Edits to an antibody Fv against Sulfurisphaera tokodaii GlmS

The target is glutamine--fructose-6-phosphate aminotransferase [isomerizing] (GlmS) from Sulfurisphaera tokodaii.

Target sequence: VIEEIKNAERVIVIGAGTSYHAGLYFSIELNRLGINSLPVIASEYYNVRSKKGDLVFAISQSGETIDVLQGIRMMRNSGAKIISLTNVIESAIARESDYKIYMRAGPEIGVAATKTFTTQLASILFILSVLKKENLKKMEK

Starting Fv, numbered sequentially along each chain: VH: EVQLVQSGAEVKKPGATVKISCKVSGGTFSSYAIHWVQQAPGKGLEWMGRINPSGGSTYYNQKFKDKATITADKSTDTAYMELSSLRSEDTAVYFCARGTYSGWSAPDYFDYWGQGTLVTVSS VL: DIQMTQSPSSVSASVGDRVTITCKASQGIDSYVAWYQQKPGKAPKLLIYAADSLQSGVPSRFSGSGSGTDFTLTISSLQPEDFATYYCQQYDSWTFGGGTKVEIK

A model of the two together, with the target as the first chain:
């Protein structure tokens, strides 16, 4: 997954509702690291023309968010690769993605909606920390 | 498994109208655009138009916009194409085909096809 | 209106032969190309999408390549079931090539 992000010509981050906001944060931080990124509100997926070389990072806790699913279907038509960040192993979005990241394996006891956003952010922060560490190695030369 | 089953062959006189059905099973009907393709005898394939079943919006090849009317019925998971004012040159096999998403814009290719419906227009 | 010029119009080949079919678009279409196989009396069957992506269930002897305007379908070792007509399609606005009939030599 990290190598796919580093090698992508552009990272498109698609999500709905709170997942969009998690994706927006991710996209902003990717751009700060020099990785070209575009955040997309899932219901507006049709405004984006994808290309071969794009990596689509799809955020959906359930893996069944309709607008996200429609978006990745359209974007795959260009040959773009799909990474899903979900909590459901055999969800539609996971099944239709090339790479799958499952949110923190510890299923949460408590309020599901609030925990879902925190888990999305934790996964995103981990990915960013690995990318930042590799960036620091380059600078130490 | 996804299947598209079309209505049977039709023989019509010039000036008549025909309505071809395309019933979709094995998937979520409203999630996928339905396209129609003409193949004249001994000829290649020609795209005619499509419908987004969710909202009923259509988009036609300019060549067919005054010939074909595409509709969909979500309650029966069935798309229809009506051909009006039939002429002998409308004799062809007509296919329905399923797109990969329900969006109103390209790009989209066709992963499942109906078996085709032969329409013969003769006096 | 994007035209797809497909060549050759027919190929006479033997089992085991390598067959190459080309399509040229009248303008750039990125990788929005599909390839279909059609046997007589049957509906077309999707082989390749996005210029070079193999559809699930399609044998690996089929491959696609190209981007922009020039696209190729290759059958690496022709089998008896591959004798059919092949069509390219651009799916930015949905135009088919004229077809290539692959026949027994």
């Amino acid at each position: 997954v990290i190598e796919e992000i580093k090698n992508a010509e552009r990272v498109i981050v698609i999500g709905a509702g709170t997942s969009y906001h998690a994706g927006l944060y991710f996209s902003i931080e990717l751009n700060r690291l020099g990785i070209n990124s575009l955040p997309v509100i899932a219901s507006e997926y049709y405004n984006v023309r994808s290309k071969k070389g794009d990596l689509v990072f799809a955020i959906s806790q359930s893996g069944e968010t309709i607008d996200v699913l429609q978006g990745i279907r359209m974007m795959r038509n260009s040959g773009a690769k799909i990474i899903s960040l979900t909590n459901v192993i055999e969800s539609a979005i996971a099944r239709e993605s090339d790479y799958k990241i499952y949110m923190r394996a510890g299923p949460e006891i408590g309020v599901a909606a609030t925990k879902t956003f925190t888990t999305q952010l934790a996964s995103i922060l981990f990915i960013l920390s690995v990318l930042k560490k590799e960036n620091l190695k380059k600078m130490e030369k | 498994e996804v299947q598209l089953v079309q209505s049977g062959a039709e023989v019509k006189k010039p000036g008549a109208t025909v309505k071809i059905s395309c019933k979709v099973s094995g998937g979520t009907f409203s999630s996928y655009a339905i396209h129609w393709v003409q193949q004249a005898p001994g000829k290649g394939l020609e795209w005619m138009g499509r419908i987004n079943p969710s909202g009923g919006s259509t988009y036609y090849n300019q060549k067919f916009k005054d010939k074909a009317t595409i509709t969909a019925d979500k309650s029966t998971d069935t798309a229809y194409m009506e051909l009006s004012s039939l002429r002998s040159e409308d004799t062809a096999v007509y296919f329905c085909a399923r797109g990969t998403y329900s969006g109103w814009s390209a790009p989209d290719y066709f992963d499942y096809w109906g078996q085709g419906t032969l329409v013969t227009v003769s006096s | 209106d994007i035209q797809m010029t497909q060549s050759p119009s027919s190929v006479s080949a033997s089992v085991g032969d390598r067959v190459t079919i080309t399509c040229k678009a009248s303008q750039g279409i990125d990788s929005y190309v599909a390839w279909y196989q059609q046997k007589p009396g049957k509906a077309p069957k999707l082989l390749i999408y996005a210029a070079d992506s193999l559809q699930s269930g399609v044998p690996s002897r089929f491959s696609g390549s190209g981007s922009g305007t020039d696209f190729t379908l290759t059958i690496s070792s022709l089998q008896p079931e591959d004798f059919a007509t092949y069509y390219c399609q651009q799916y930015d606005s949905w135009t088919f090539g004229g077809g290539t009939k692959v026949e027994i030599k």

All structures and outcomes here are computed from models of the binding interface, not measured.

Round 1 combines heavy-chain S57Y/S105T with light-chain W94Y, and the set is predicted to be tolerated, with no gain. Heavy-chain 105 grazes target Y46 as either serine or threonine, and the other two positions make no lasting contact. Heavy-chain P107 settles against target M74, while heavy-chain Y101 and W104 lose their packing on target R73 and Y46, respectively. We keep the starting design.

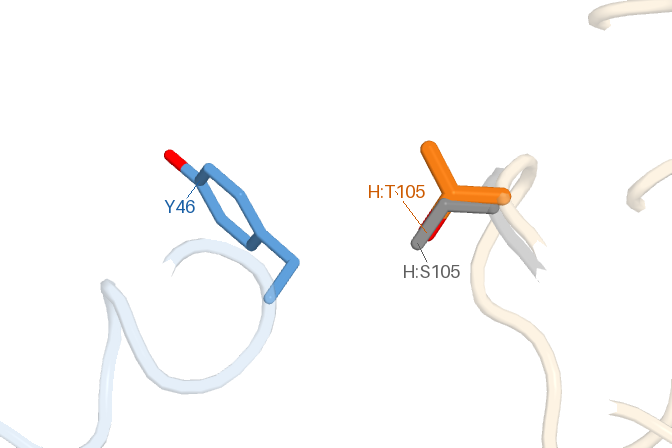
Heavy-chain S105T beside target Y46, with the old side chain gray, the new one orange and the target blue. Dashes in these pictures mark polar contacts in a single prediction; the text counts only contacts that most of the models share.

Round 2, heavy-chain Y32E, is predicted to be damaging and is dropped. This CDR-H1 tyrosine both hydrogen-bonds to target R73 and lies against it, whereas glutamate offers a salt bridge. Some hydrogen bonds appear elsewhere, but the losses include heavy-chain S31 with target Q70 and heavy-chain Y101 with target Y45. An opposite charge seems a poor substitute for a ring against this arginine.

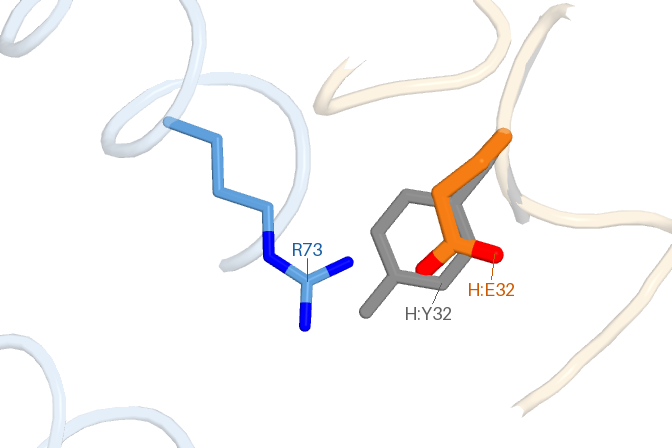
Heavy-chain Y32E with target R73.

In round 3, heavy-chain S102T/S105T with light-chain W94Y is predicted to be tolerated. In CDR-H3, T102 keeps the backbone hydrogen bond to target Q70 and adds side-chain bonds to target Y45 and Q70. The other edited residues stay clear of the target, and heavy-chain P107 again meets target M74. The extra bonds bring no net benefit, so the starting design stands.

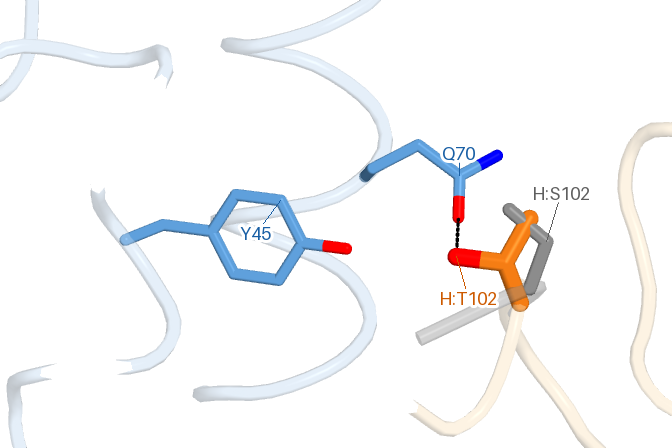
Heavy-chain S102T with target Y45 and Q70.

Round 4 pairs heavy-chain S105V with light-chain W94Y. This is predicted to be advantageous and becomes the best design so far. Valine gives up the serine's glancing touch on target Y46, and light-chain 94 remains off the interface. Heavy-chain P107 gains its packing against target M74, but it did so in rounds 1 and 3 too, so the contacts do not explain the improvement.

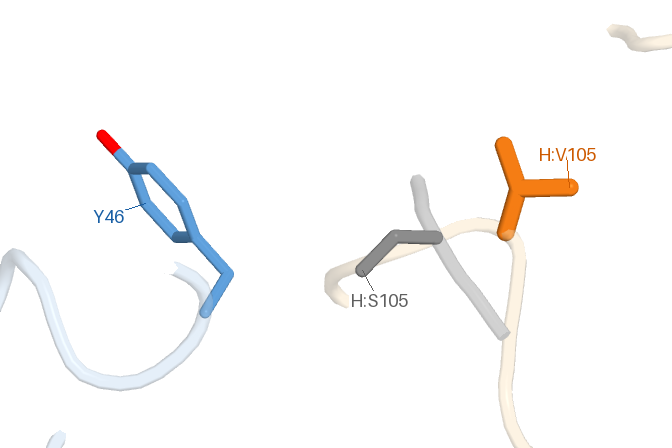
Heavy-chain S105V near target Y46.

Round 5 makes heavy-chain V105T/Y109W, which is predicted to be severely damaging and is discarded. Heavy-chain Y109 had rested against target N77, and now the antibody cannot be placed reliably. Threonine at 105 was tolerated earlier, so I suspect the larger tryptophan does not fit, though it is not tested alone.

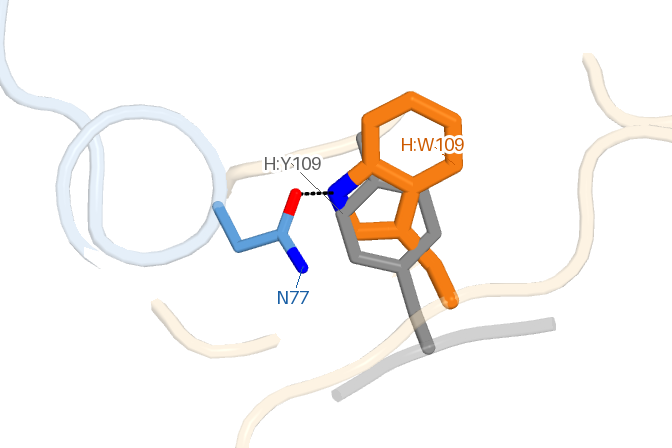
Heavy-chain Y109W with target N77.

For round 6, heavy-chain W104Y/V105T and light-chain A50G are together predicted to be tolerated. Tyrosine covers target Y46 as tryptophan did, and heavy-chain 105 stays out of contact. In CDR-L2, glycine retains the backbone hydrogen bond to target K52 but lacks the methyl that touched target S78, whose backbone now bonds to light-chain S31. The round 4 design stays.

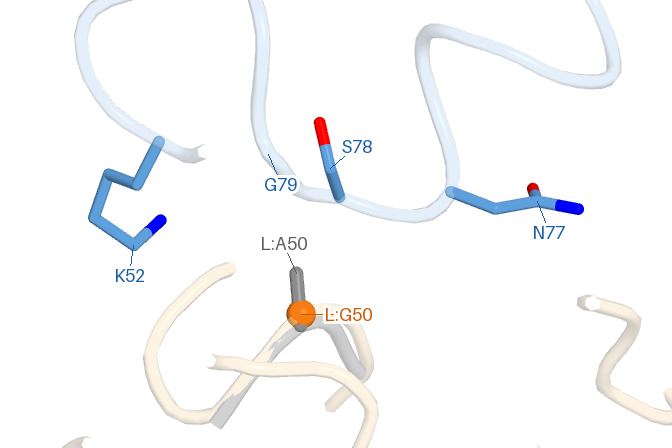
Light-chain A50G with target K52, N77, S78 and G79.

Round 7 tries heavy-chain S31N/W104Y/V105T, predicted to be tolerated without improving anything. Where the CDR-H1 serine only brushed target Q70 and R73, asparagine bonds to Q70 through its backbone, and heavy-chain Y104 again lies on target Y46. In exchange, heavy-chain Y101 loses target R73 and heavy-chain S102 loses target Q70. These edits are not kept.

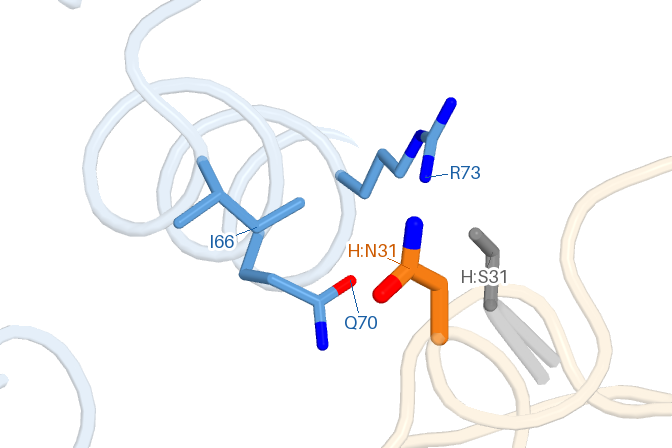
Heavy-chain S31N with target I66, Q70 and R73.

Round 8 introduces heavy-chain Y101M/S102N/D108S and light-chain Y91N, a combination predicted to be severely damaging. Heavy-chain Y101 had packed against target Y45, R73 and M74, while heavy-chain D108 and light-chain Y91 both held target N77. None of their replacements keeps a stable contact. The antibody sits differently, with heavy-chain N102 engaging target Y46 instead of Q70. Losing two well-packed rings is a plausible cause, but the edits cannot be separated, and all are dropped.

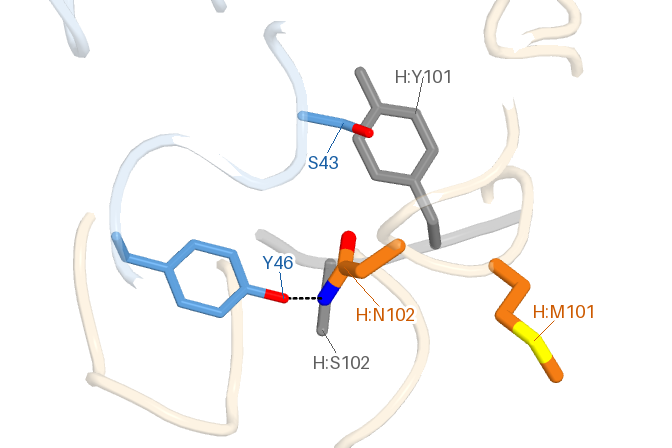
Heavy-chain Y101M/S102N with target S43 and Y46, the old binder overlaid on the new pose.

Round 9 joins heavy-chain W104Y/V105T to light-chain G28S/S93D. The result is predicted to be advantageous and is now the best design so far. Heavy-chain 104 keeps an aromatic ring on target Y46, and the other positions make no persistent contact before or after. Since the heavy-chain pair brought no gain in rounds 6 and 7, the light-chain edits may matter, perhaps by adding negative charge toward a basic target surface. No direct contact accounts for it.

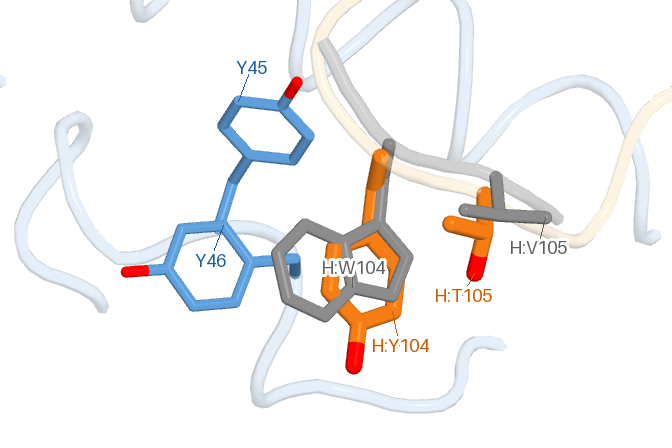
Heavy-chain W104Y/V105T with target Y45 and Y46.

In round 10, heavy-chain Y59S with light-chain S28G is predicted to be tolerated and essentially neutral. These CDR-H2 and CDR-L1 positions lie off the interface in both forms. Heavy-chain S102 gains a side-chain hydrogen bond to target Q70, but we stay with the round 9 design.

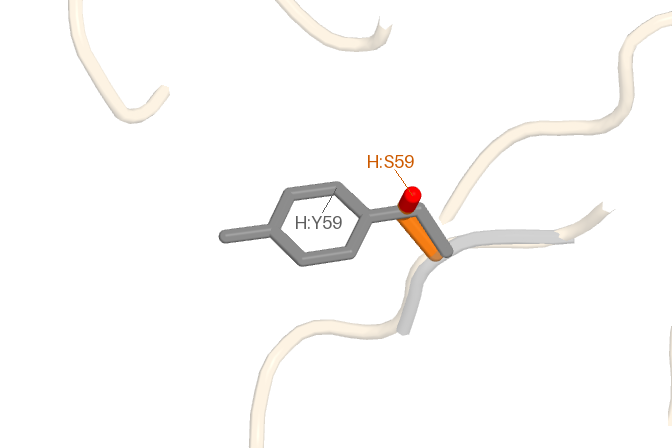
Heavy-chain Y59S, with no target residue near enough to draw.

Round 11 brings heavy-chain Y101E/S102L/P107K together with light-chain Y49E. It is predicted to be severely damaging, leaves no credible binding pose, and is rejected. Heavy-chain Y101 and P107 had both packed against target M74, heavy-chain S102 had bonded to target Q70, and the light-chain framework residue Y49 had only skimmed target R76. Putting charges where two rings met a methionine is probably costly, and losing the proline may also loosen CDR-H3, though no single edit can be blamed.

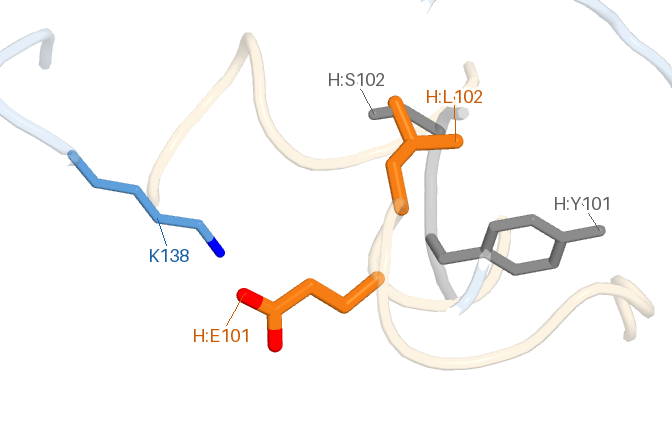
Heavy-chain Y101E/S102L with target K138, the old binder overlaid on the new pose.

Round 12 combines heavy-chain Y59S with light-chain K24Q/S28E/V33L/S53D and is predicted to be slightly advantageous, making it the best design so far. Light-chain S53 had hardly reached target K52, whereas aspartate forms a salt bridge to it alongside light-chain D52. The other edited residues do not engage the target, and heavy-chain S102 gains its side-chain bond to target Q70. The salt bridge is an appealing explanation, but it arrives with four other edits.

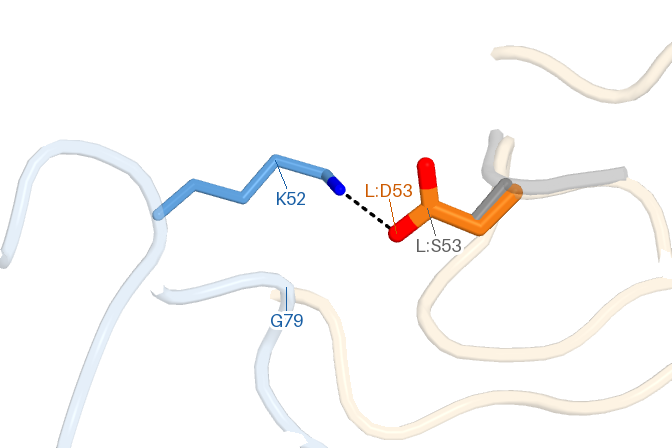
Light-chain S53D with target K52 and G79.

Round 13 is light-chain D92Y alone, predicted to be damaging and not kept. The CDR-L3 aspartate had formed a salt bridge with target R49, and tyrosine packs against that arginine instead. Heavy-chain A106 and P107 also pick up target R49, but light-chain D30 loses its own salt bridge to it, and heavy-chain S102 and G103 lose bonds to target Q70. In contrast to target R73 in round 2, this arginine appears to favor the carboxylate over the ring.

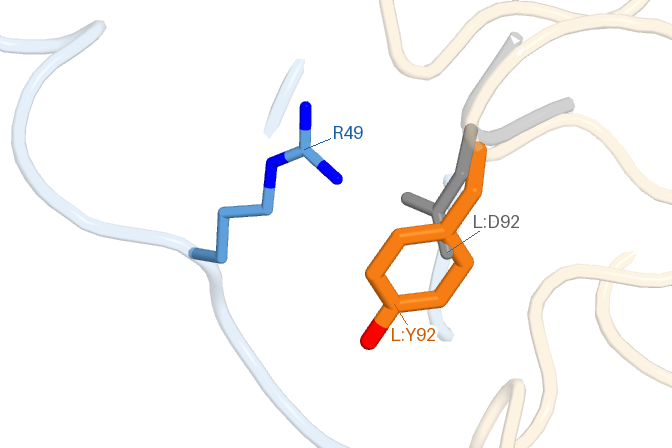
Light-chain D92Y with target R49.

Light-chain Q24K/E28D/A34N, in round 14, is predicted to be damaging, so the round 12 design stands. None of these CDR-L1 positions holds the target before or after. Nearby, light-chain S31 and Y32 gain hydrogen bonds to target S78 and S50, respectively, but Y32 comes off target N77. The loop may have shifted, although the contacts do not say which edit is responsible.

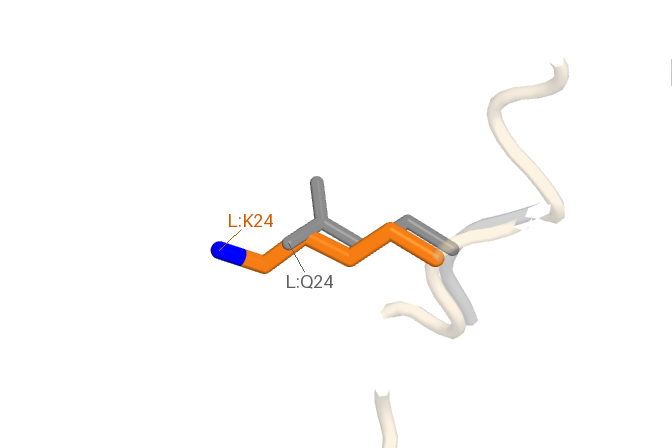
Light-chain Q24K, with no target residue near enough to draw.

Round 15 makes heavy-chain G103L and light-chain D30Q/D53Y, which are predicted to be severely damaging and are discarded. The glycine backbone had bonded to target Y45 and Q70, and the aspartates had paired with target R49 and K52. Afterward the model finds no dependable placement. Crowding in CDR-H3, the loss of charge pairing, or both could explain it.

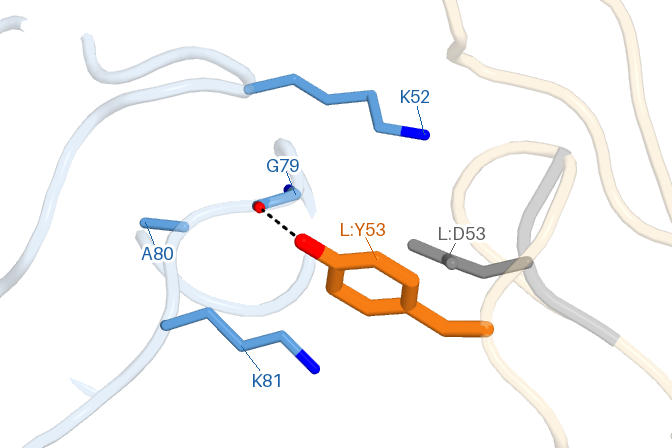
Light-chain D53Y with target K52, G79, A80 and K81.

The best design overall comes from round 12. Relative to the start it carries heavy-chain Y59S/W104Y/S105T and light-chain K24Q/G28E/V33L/S53D/S93D/W94Y. Together these are predicted to be strongly advantageous, though confidence in the modelled interface is only moderate.

Final sequence: VH: EVQLVQSGAEVKKPGATVKISCKVSGGTFSSYAIHWVQQAPGKGLEWMGRINPSGGSTSYNQKFKDKATITADKSTDTAYMELSSLRSEDTAVYFCARGTYSGYTAPDYFDYWGQGTLVTVSS VL: DIQMTQSPSSVSASVGDRVTITCQASQEIDSYLAWYQQKPGKAPKLLIYAADDLQSGVPSRFSGSGSGTDFTLTISSLQPEDFATYYCQQYDDYTFGGGTKVEIK

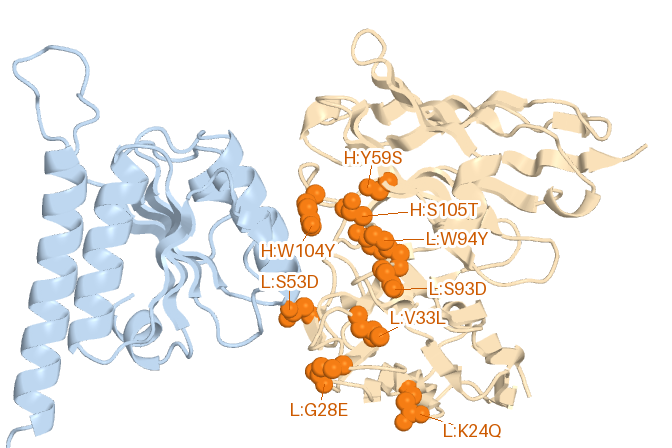
The whole final complex, with the target pale blue, the binder pale orange and side chains that differ from the start as orange spheres.

The predictions favor a binder that brings rings to the target's helices and acids to its basic loop. On the helices, that means heavy-chain Y32 on target R73, heavy-chain Y101 across target Y45, R73 and M74, heavy-chain P107 on target M74, and tyrosine or tryptophan at heavy-chain 104 on target Y46. Small residues, serine or threonine at heavy-chain 102 and glycine at 103, suit the backbone hydrogen bonds to target Q70. Tyrosines at heavy-chain 109 and light-chain 32 and 91 surround target N77. At the loop, the preference is for aspartates, with light-chain 30 and 92 facing target R49 and light-chain 52 and 53 facing target K52.

The clearest things to avoid are trading the heavy-chain Y32 ring for glutamate and the light-chain D92 charge for tyrosine. On evidence from combined edits, the predictions also disfavor extra bulk at heavy-chain 103 or 109, charges at heavy-chain 101 or 107, and removing the other interface tyrosines or aspartates. The designs that improve keep this core chemistry and change mostly its surroundings, and added hydrogen bonds alone are a poor guide to predicted binding.